# Recognition of a Roadblock/LAMTOR2 Domain by a Designed Minibinder

The target is a Roadblock/LAMTOR2 domain-containing protein from Pseudonocardiaceae.

Target sequence: MLDYDALSTELRKLRDNVAGVTDTIIAAVDGIPIIADSAETIDPAKISALAAADLGIARQAAEVIGLGTLNQTVVFSSRGYMAVYAIGRMALMVVLGDKGLNVGRLLHESRPVIERISSILTS

Starting minibinder sequence: MKKITSITMLINEDNEVYFVVTIDGVLHIFKIETDDDDDDYDDFDELLKKLLKRIKEEFGDYEIVL

Structure prediction before any mutation:
Amino acid sequence: MLDYDALSTELRKLRDNVAGVTDTIIAAVDGIPIIADSAETIDPAKISALAAADLGIARQAAEVIGLGTLNQTVVFSSRGYMAVYAIGRMALMVVLGDKGLNVGRLLHESRPVIERISSILTS
Amino acid sequence: MKKITSITMLINEDNEVYFVVTIDGVLHIFKIETDDDDDDYDDFDELLKKLLKRIKEEFGDYEIVL
Repeated sequence: MLDYDALSTELRKLRDNVAGVTDTIIAAVDGIPIIADSAETIDPAKISALAAADLGIARQAAEVIGLGTLNQTVVFSSRGYMAVYAIGRMALMVVLGDKGLNVGRLLHESRPVIERISSILTS
Repeated sequence: MKKITSITMLINEDNEVYFVVTIDGVLHIFKIETDDDDDDYDDFDELLKKLLKRIKEEFGDYEIVL
């Protein structure tokens, strides 16, 4: 049984602790959203699908080039960021941020969050 | 002047940091080393500074056009 309240709490904590985070989504690696803490204008299904494709292509390219197994991508854009985190082999977390995103803080704060989410998903 | 049109940071299982950067339409991959006592990403600004310094050294002056 999946503990959606615990997952939601972790997503909300990340938003509260990292300036510039606008949306967070946990999804299966096939792009199906599990839970989202996102604005009403965000379509979690579309974002989850795009994030899964992004991580999947990046992992395939990394294997071919010899960069090892990727756990994270961060795409830089003129108006914001999209970070995608692998959570084990079967899930991912997407973090969207605006131009004010503190990327360093995100990278630091996300490590324990990913570990807790992984534990929640496997319990 | 070179144009940088995309930047993606990739981090692997060993916490090694790579940047994939498009410069004048060509993809380049840069491995950026972290400092000795700090495998922590709190120094993100330093990683980005190292990337841009290396791009300046290898390609000259650039403009970021994301």

All structures and binding effects described here were computed by models; none was measured, and they should not be read as experimental findings.

## 1. I7K, L10I and D42E

The model said that I7K, L10I and D42E together greatly weakened the interface with the target. In the starting design, the incumbent, binder Ile7 paired through its backbone with target Phe76 and packed against it. Leu10, on the same first strand, covered target Leu70 and Thr73, while Asp42, in a loop, lay against target His108. The mutant could not be placed on the target with confidence, so its new contacts cannot be read. Lysine's charge probably suited Phe76 poorly, though the substitutions were not separated. The incumbent stood.

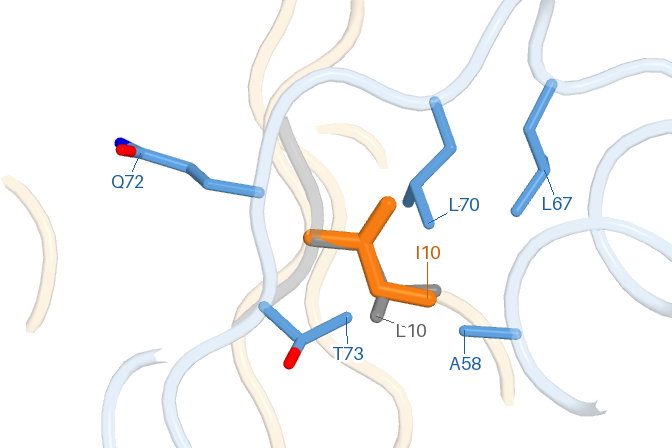
L10I, with the old side chain in gray, the new one in orange and target residues including Leu70 and Thr73 in blue. Here and below, any dashes link polar atoms that lie close in one sampled model; the discussion ignores those that don't recur across predictions.

## 2. I11L, E13Q and Y41F

The combination I11L, E13Q and Y41F was predicted to be unfavorable for binding. Leu11 kept the backbone hydrogen bonds to target Asn71 and Gln72, and Phe41 still packed on Leu107 and Arg111. Gln13 even added a side-chain hydrogen bond to the backbone of target Thr69 and a contact with Gly68. The one recorded loss was binder Asn12's packing on Leu70, which seems too little to explain the result. The incumbent was retained.

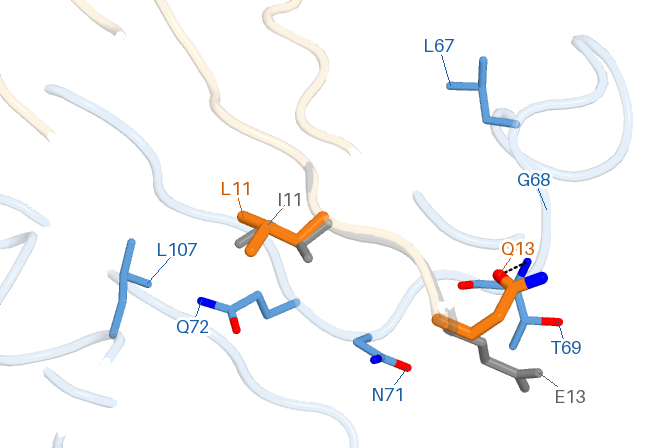
I11L and E13Q beside target residues Thr69, Asn71 and Gln72.

## 3. N12S

N12S, made alone, left the binder a weaker one by prediction. Asn12, on strand 1, had used its side chain to hydrogen-bond the backbone of target Leu67 while packing on Leu70. Ser12 made only slight contact with Leu67, Thr69, Leu70 and Asn71. The shorter side chain probably reached the target less well in this setting, and a new contact between binder Ile11 and target Leu107 did not compensate. Asn12 stayed.

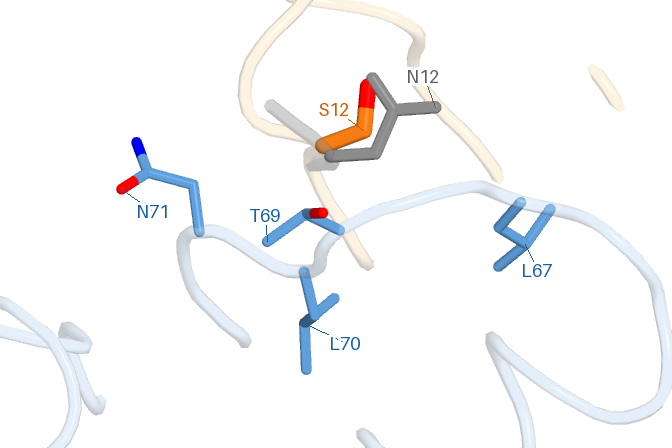
N12S beside target residues Leu67, Thr69, Leu70 and Asn71.

## 4. L10I, N12S and E13S

What L10I, N12S and E13S did to predicted binding, relative to the incumbent, was reduce it greatly. Leu10 had covered target Leu70 and Thr73, Asn12 had bonded to Leu67, and Glu13 had paired through its backbone with Thr69. No reliable arrangement of the mutant on the target emerged. N12S alone had cost less, so L10I, E13S or the combination presumably added to the damage. None of the three was kept.

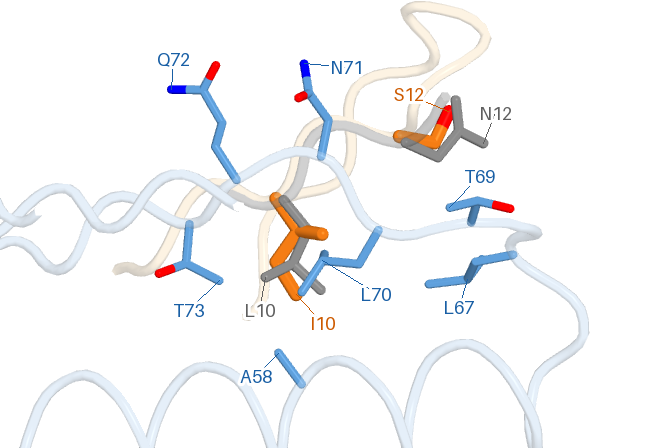
L10I and N12S beside target residues Leu67, Leu70 and Thr73.

## 5. L10M, D42E and L66F

The verdict on L10M, D42E and L66F was much reduced predicted binding. Met10 still packed on target Leu70 and gained Ala58, but lost Thr73. Glu42 kept the negative charge of Asp42 yet no longer held steady contact with target His108. Phe66, near the binder's C-terminus, remained on Phe76 and Ser77 but left Ser78. Small losses at all three sites may have added up; their shares are unknown. The incumbent was unchanged.

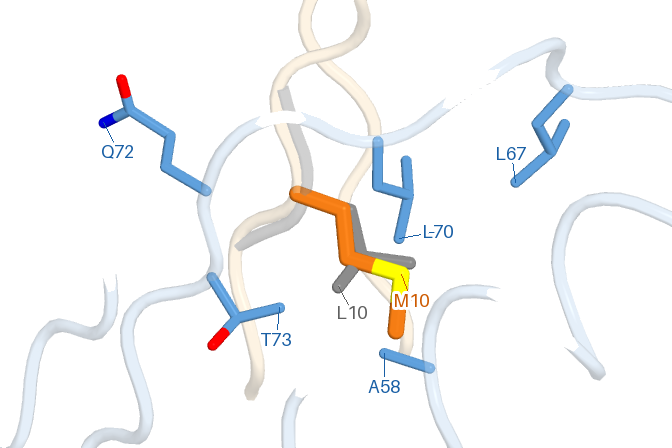
L10M beside target residues Ala58, Leu70 and Thr73.

## 6. T8F, L10I and I11Q

My guess, following the model, is that T8F, L10I and I11Q together weakened binding severely. Thr8 had only grazed target Val74, Val75 and Phe76. Its neighbors did more: Leu10 packed on Leu70 and Thr73, and Ile11 paired with Asn71 and Gln72. The mutant's position on the target was too uncertain to interpret. Glutamine's polarity at position 11 may have contributed, but the test cannot isolate it. The incumbent remained.

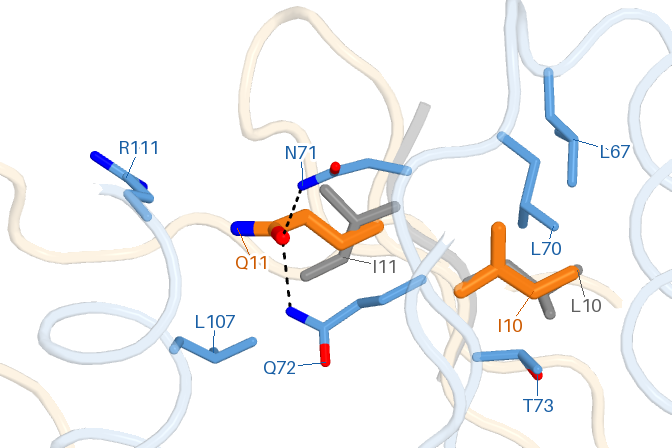
L10I and I11Q beside target residues Leu70, Gln72, Thr73 and Leu107.

## 7. F19W, I29Q and D40R

The model said that F19W, I29Q and D40R greatly weakened the interface with the target. Phe19, on strand 2, had packed against target Phe76; Ile29, on strand 3, against target Ile65; and Asp40, in a loop, had lain close to His108 with little contact. Again, the mutant had no trustworthy placement. Polar glutamine was probably a poor partner for Ile65, although the other two changes may share the blame. All three were dropped.

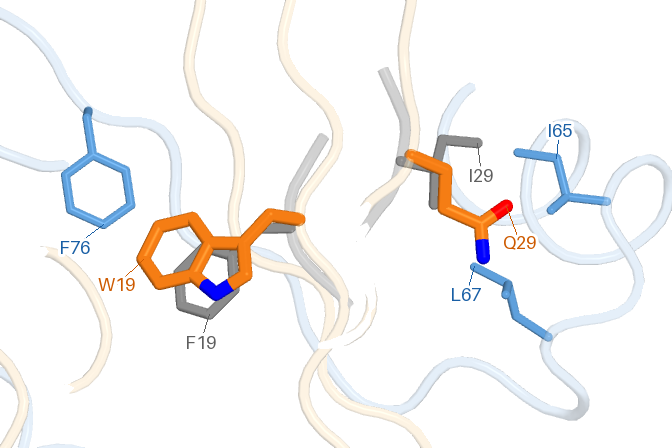
F19W and I29Q beside target residues Ile65, Leu67 and Phe76.

## 8. V20I

V20I was predicted to be unfavorable for binding. Val20, on strand 2, had no steady contact with the target, and Ile20 merely grazed target Ala61. Elsewhere, Ile11 gained Leu107, while Asn12 lost Leu70 and Leu66 lost Ser78. The larger side chain may have slightly disturbed the fit of its surroundings without earning a useful contact of its own. Val20 was kept.

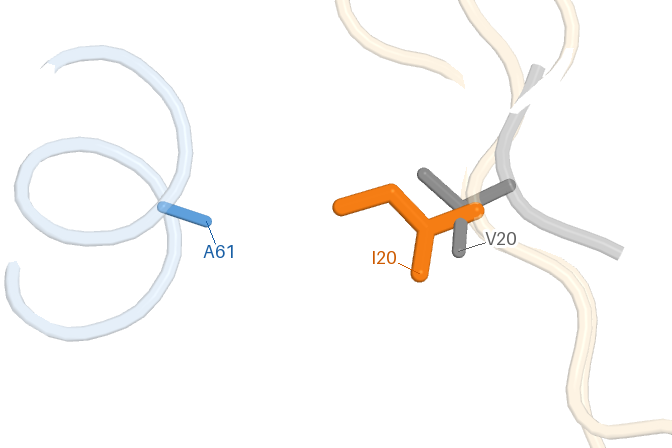
V20I beside target residue Ala61.

## 9. M9L, F44V and L66R

The combination M9L, F44V and L66R left the binder a far weaker one by prediction. Met9 had paired with target Val74 and packed on Leu107. Phe44, on helix 1, had covered Phe76, Val103, Gly104 and Leu107, and Leu66 had packed on Phe76, Ser77 and Ser78. The model found no dependable pose for the mutant. Arginine's charge probably fitted badly where Leu66 had met Phe76, but no single substitution can be held responsible. The incumbent stood.

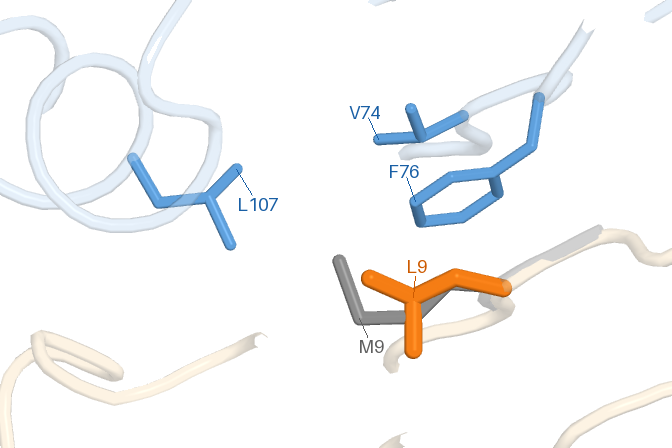
M9L beside target residues Val74, Phe76 and Leu107.

## 10. Y18A

What Y18A did to predicted binding, relative to the incumbent, was improve it. Tyr18, on strand 2, had packed on target Leu67, and the much smaller Ala18 still did. Binder Leu10 and Asn12 now also packed on Leu67, and Ile11 reached Leu107, although Asn12 gave up Leu70. Removing the bulky ring probably let neighboring side chains settle around Leu67. Y18A was carried forward, making this mutant the new incumbent.

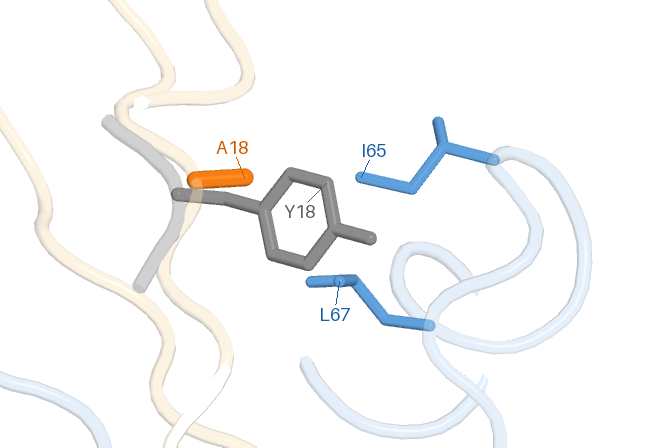
Y18A beside target residues Ile65 and Leu67.

## 11. M9H, L10S and E13L

The verdict on M9H, L10S and E13L was much reduced predicted binding. In the incumbent, Met9 paired with and packed on target Val74, Leu10 covered Leu67, Leu70 and Thr73, and Glu13 paired with Thr69. With all three replaced, the complex could not be modelled confidently. Serine is small and polar, so it probably could not replace Leu10 against the two target leucines; the other changes remain possible causes. Ala18 and the rest of the incumbent stayed.

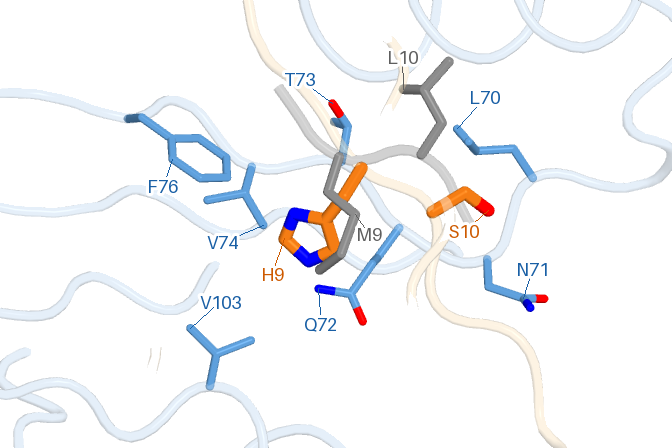
M9H and L10S beside target residues Leu70, Thr73 and Val74.

## 12. L66M

My guess, following the model, is that L66M weakened binding. Leu66 had packed on target Phe76, Ser77 and Ser78. Met66 still packed on Phe76, and its backbone formed a hydrogen bond to Ser78, but the packing on both serines was gone. The new hydrogen bond apparently did not repay that loss. Leu66 was retained.

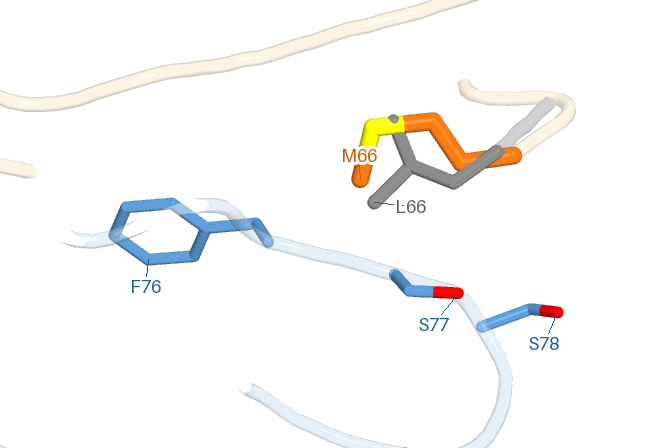
L66M beside target residues Phe76, Ser77 and Ser78.

## 13. I11Y

The model said that I11Y, a single substitution, greatly weakened the interface with the target. Tyr11 preserved the backbone hydrogen bonds to target Asn71 and Gln72 and the packing on Gln72, but lost Ile11's contact with Leu107. Binder Tyr41 also let go of target Arg105. The larger, partly polar tyrosine probably fitted less well near Leu107. Ile11 remained.

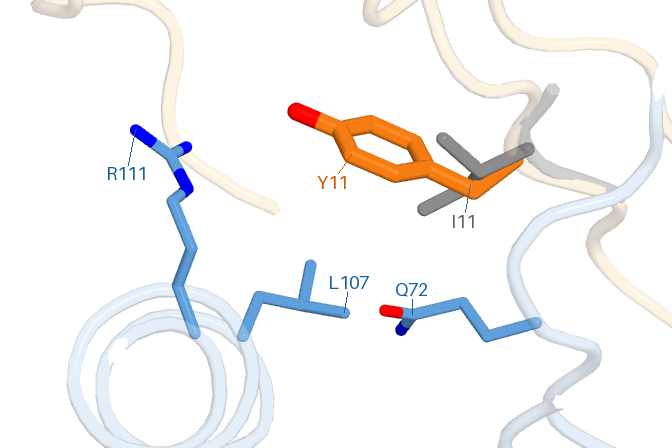
I11Y beside target residues Gln72, Leu107 and Arg111.

## 14. I7T, I11L and N12H

The combination I7T, I11L and N12H was predicted to be highly unfavorable for binding. The incumbent's Ile7 packed on target Phe76, Ile11 on Gln72 and Leu107, and Asn12 on Leu67, whose backbone its side chain also hydrogen-bonded. The mutant's docking was too uncertain to show what replaced these contacts. Threonine, more polar than isoleucine, was probably a weaker partner for Phe76, but the three effects cannot be separated. None was adopted.

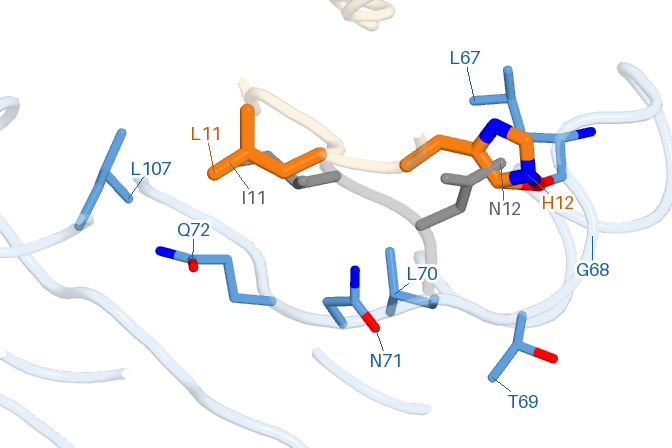
I11L and N12H beside target residues Leu67, Asn71, Gln72 and Leu107.

## 15. I7V

I7V left the binder about equally good by prediction. Val7 kept both the backbone hydrogen bonding with target Phe76 and the packing against it, while binder Tyr41 gained a contact with Gly104. Valine is slightly smaller than isoleucine but just as nonpolar, which probably explains why so little changed. With no clear gain, the substitution was not carried forward.

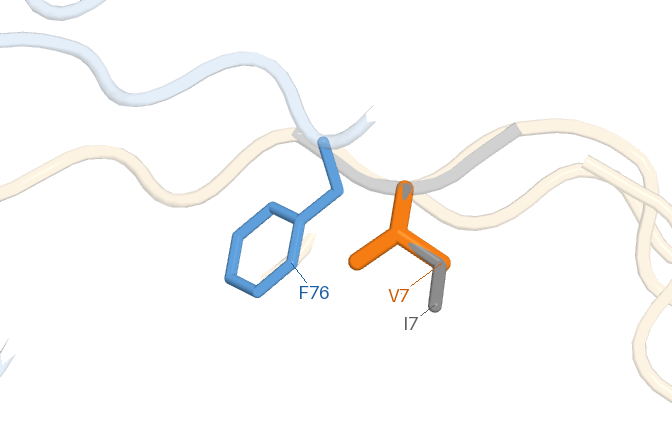
I7V beside target residue Phe76.

## 16. N12S, Y41F and L48T

What N12S, Y41F and L48T did to predicted binding, relative to the incumbent, was improve it. Ser12 kept Asn12's side-chain hydrogen bond to the backbone of target Leu67 and its packing there. Phe41 exchanged Tyr41's contacts with Arg105 and His108 for packing on Leu107, a match of nonpolar groups that may have helped. Thr48, on helix 1, packed on Phe76, which Leu48 had not steadily touched, and Glu13 gained Asn71. The credit cannot be divided. All three substitutions joined Y18A in the new incumbent.

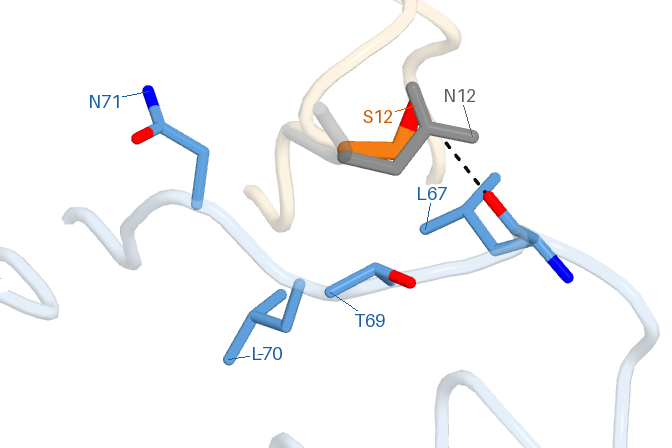
N12S beside target residues Leu67, Thr69, Leu70 and Asn71.

## 17. F19M, D40Y and L66I

The verdict on F19M, D40Y and L66I was much reduced predicted binding. Met19 barely met target Phe76, Tyr40 lost Asp40's contact with His108, and Ile66 kept Ser77 and formed a backbone hydrogen bond to Ser78 but no longer packed on Phe76. Thr48 left Phe76 as well. This broad loss of cover over Phe76 probably mattered, whichever substitution began it. The incumbent was kept.

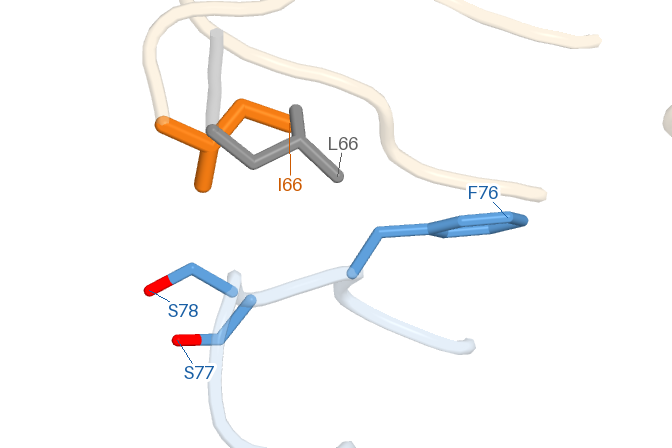
L66I beside target residues Phe76, Ser77 and Ser78.

## 18. T34G

My guess, following the model, is that T34G left binding about unchanged. Thr34 sat in a loop without steady contact with the target, and Gly34 had none either. A change this far from the interface would be expected to matter little unless it upset the binder's fold. Thr34 stayed, and the incumbent was not replaced.

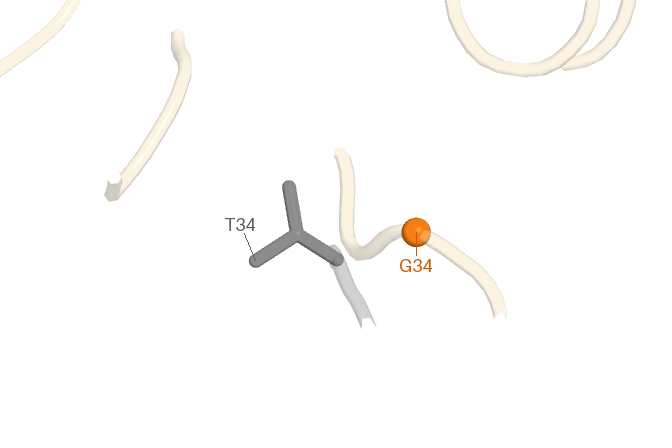
T34G, with no target residue close enough to be drawn.

## The final design

The best design overall was the mutant carrying Y18A, N12S, Y41F and L48T, predicted to bind far better than the starting design.

Final minibinder sequence: MKKITSITMLISEDNEVAFVVTIDGVLHIFKIETDDDDDDFDDFDELTKKLLKRIKEEFGDYEIVL

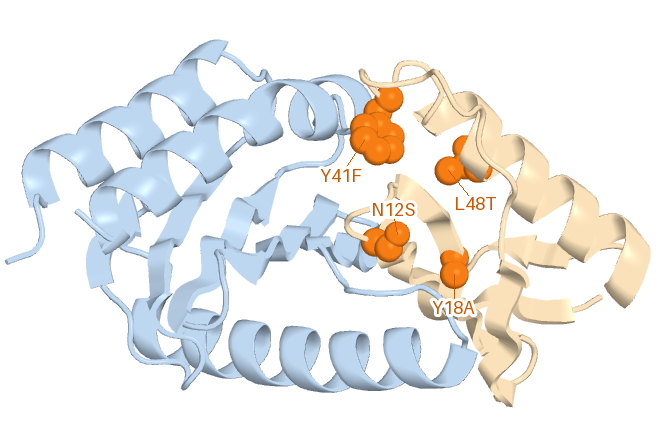
The whole final complex, with the target in pale blue, the binder in pale orange and the side chains that differ from the start as orange spheres.

## What this target wants from a binder

The predictions favor a nonpolar first strand whose backbone pairs with the target strand running from Asn71 to Phe76. Position 7 wants isoleucine or valine against Phe76; lysine and threonine appeared there only in failed combinations. Position 11 wants isoleucine, since tyrosine alone was costly. Leucine is the safest choice at position 10, although its replacements were never tested singly, and the same caution applies to Met9.

Around target Leu67, the predictions favor a small residue at position 18 and a short polar one at position 12. Serine at 12 did poorly alone in the starting design but was part of a successful combination after Y18A, so its value appears to depend on context.

Target Phe76 wants nonpolar cover from Phe19, Phe44 and Leu66. Methionine at 66 was unfavorable by itself; changes at 19 and 44 were tested only in groups. Ile29 suits target Ile65, and Phe41 can pack on Leu107. Asp40 lies against His108, where arginine and tyrosine appeared only in failed groups.

What to avoid, on present predictions, is added bulk at positions 11 and 20, and charged or polar replacements for the nonpolar residues that meet Phe76, Leu70 and Ile65. Position 34, away from the interface, tolerated change.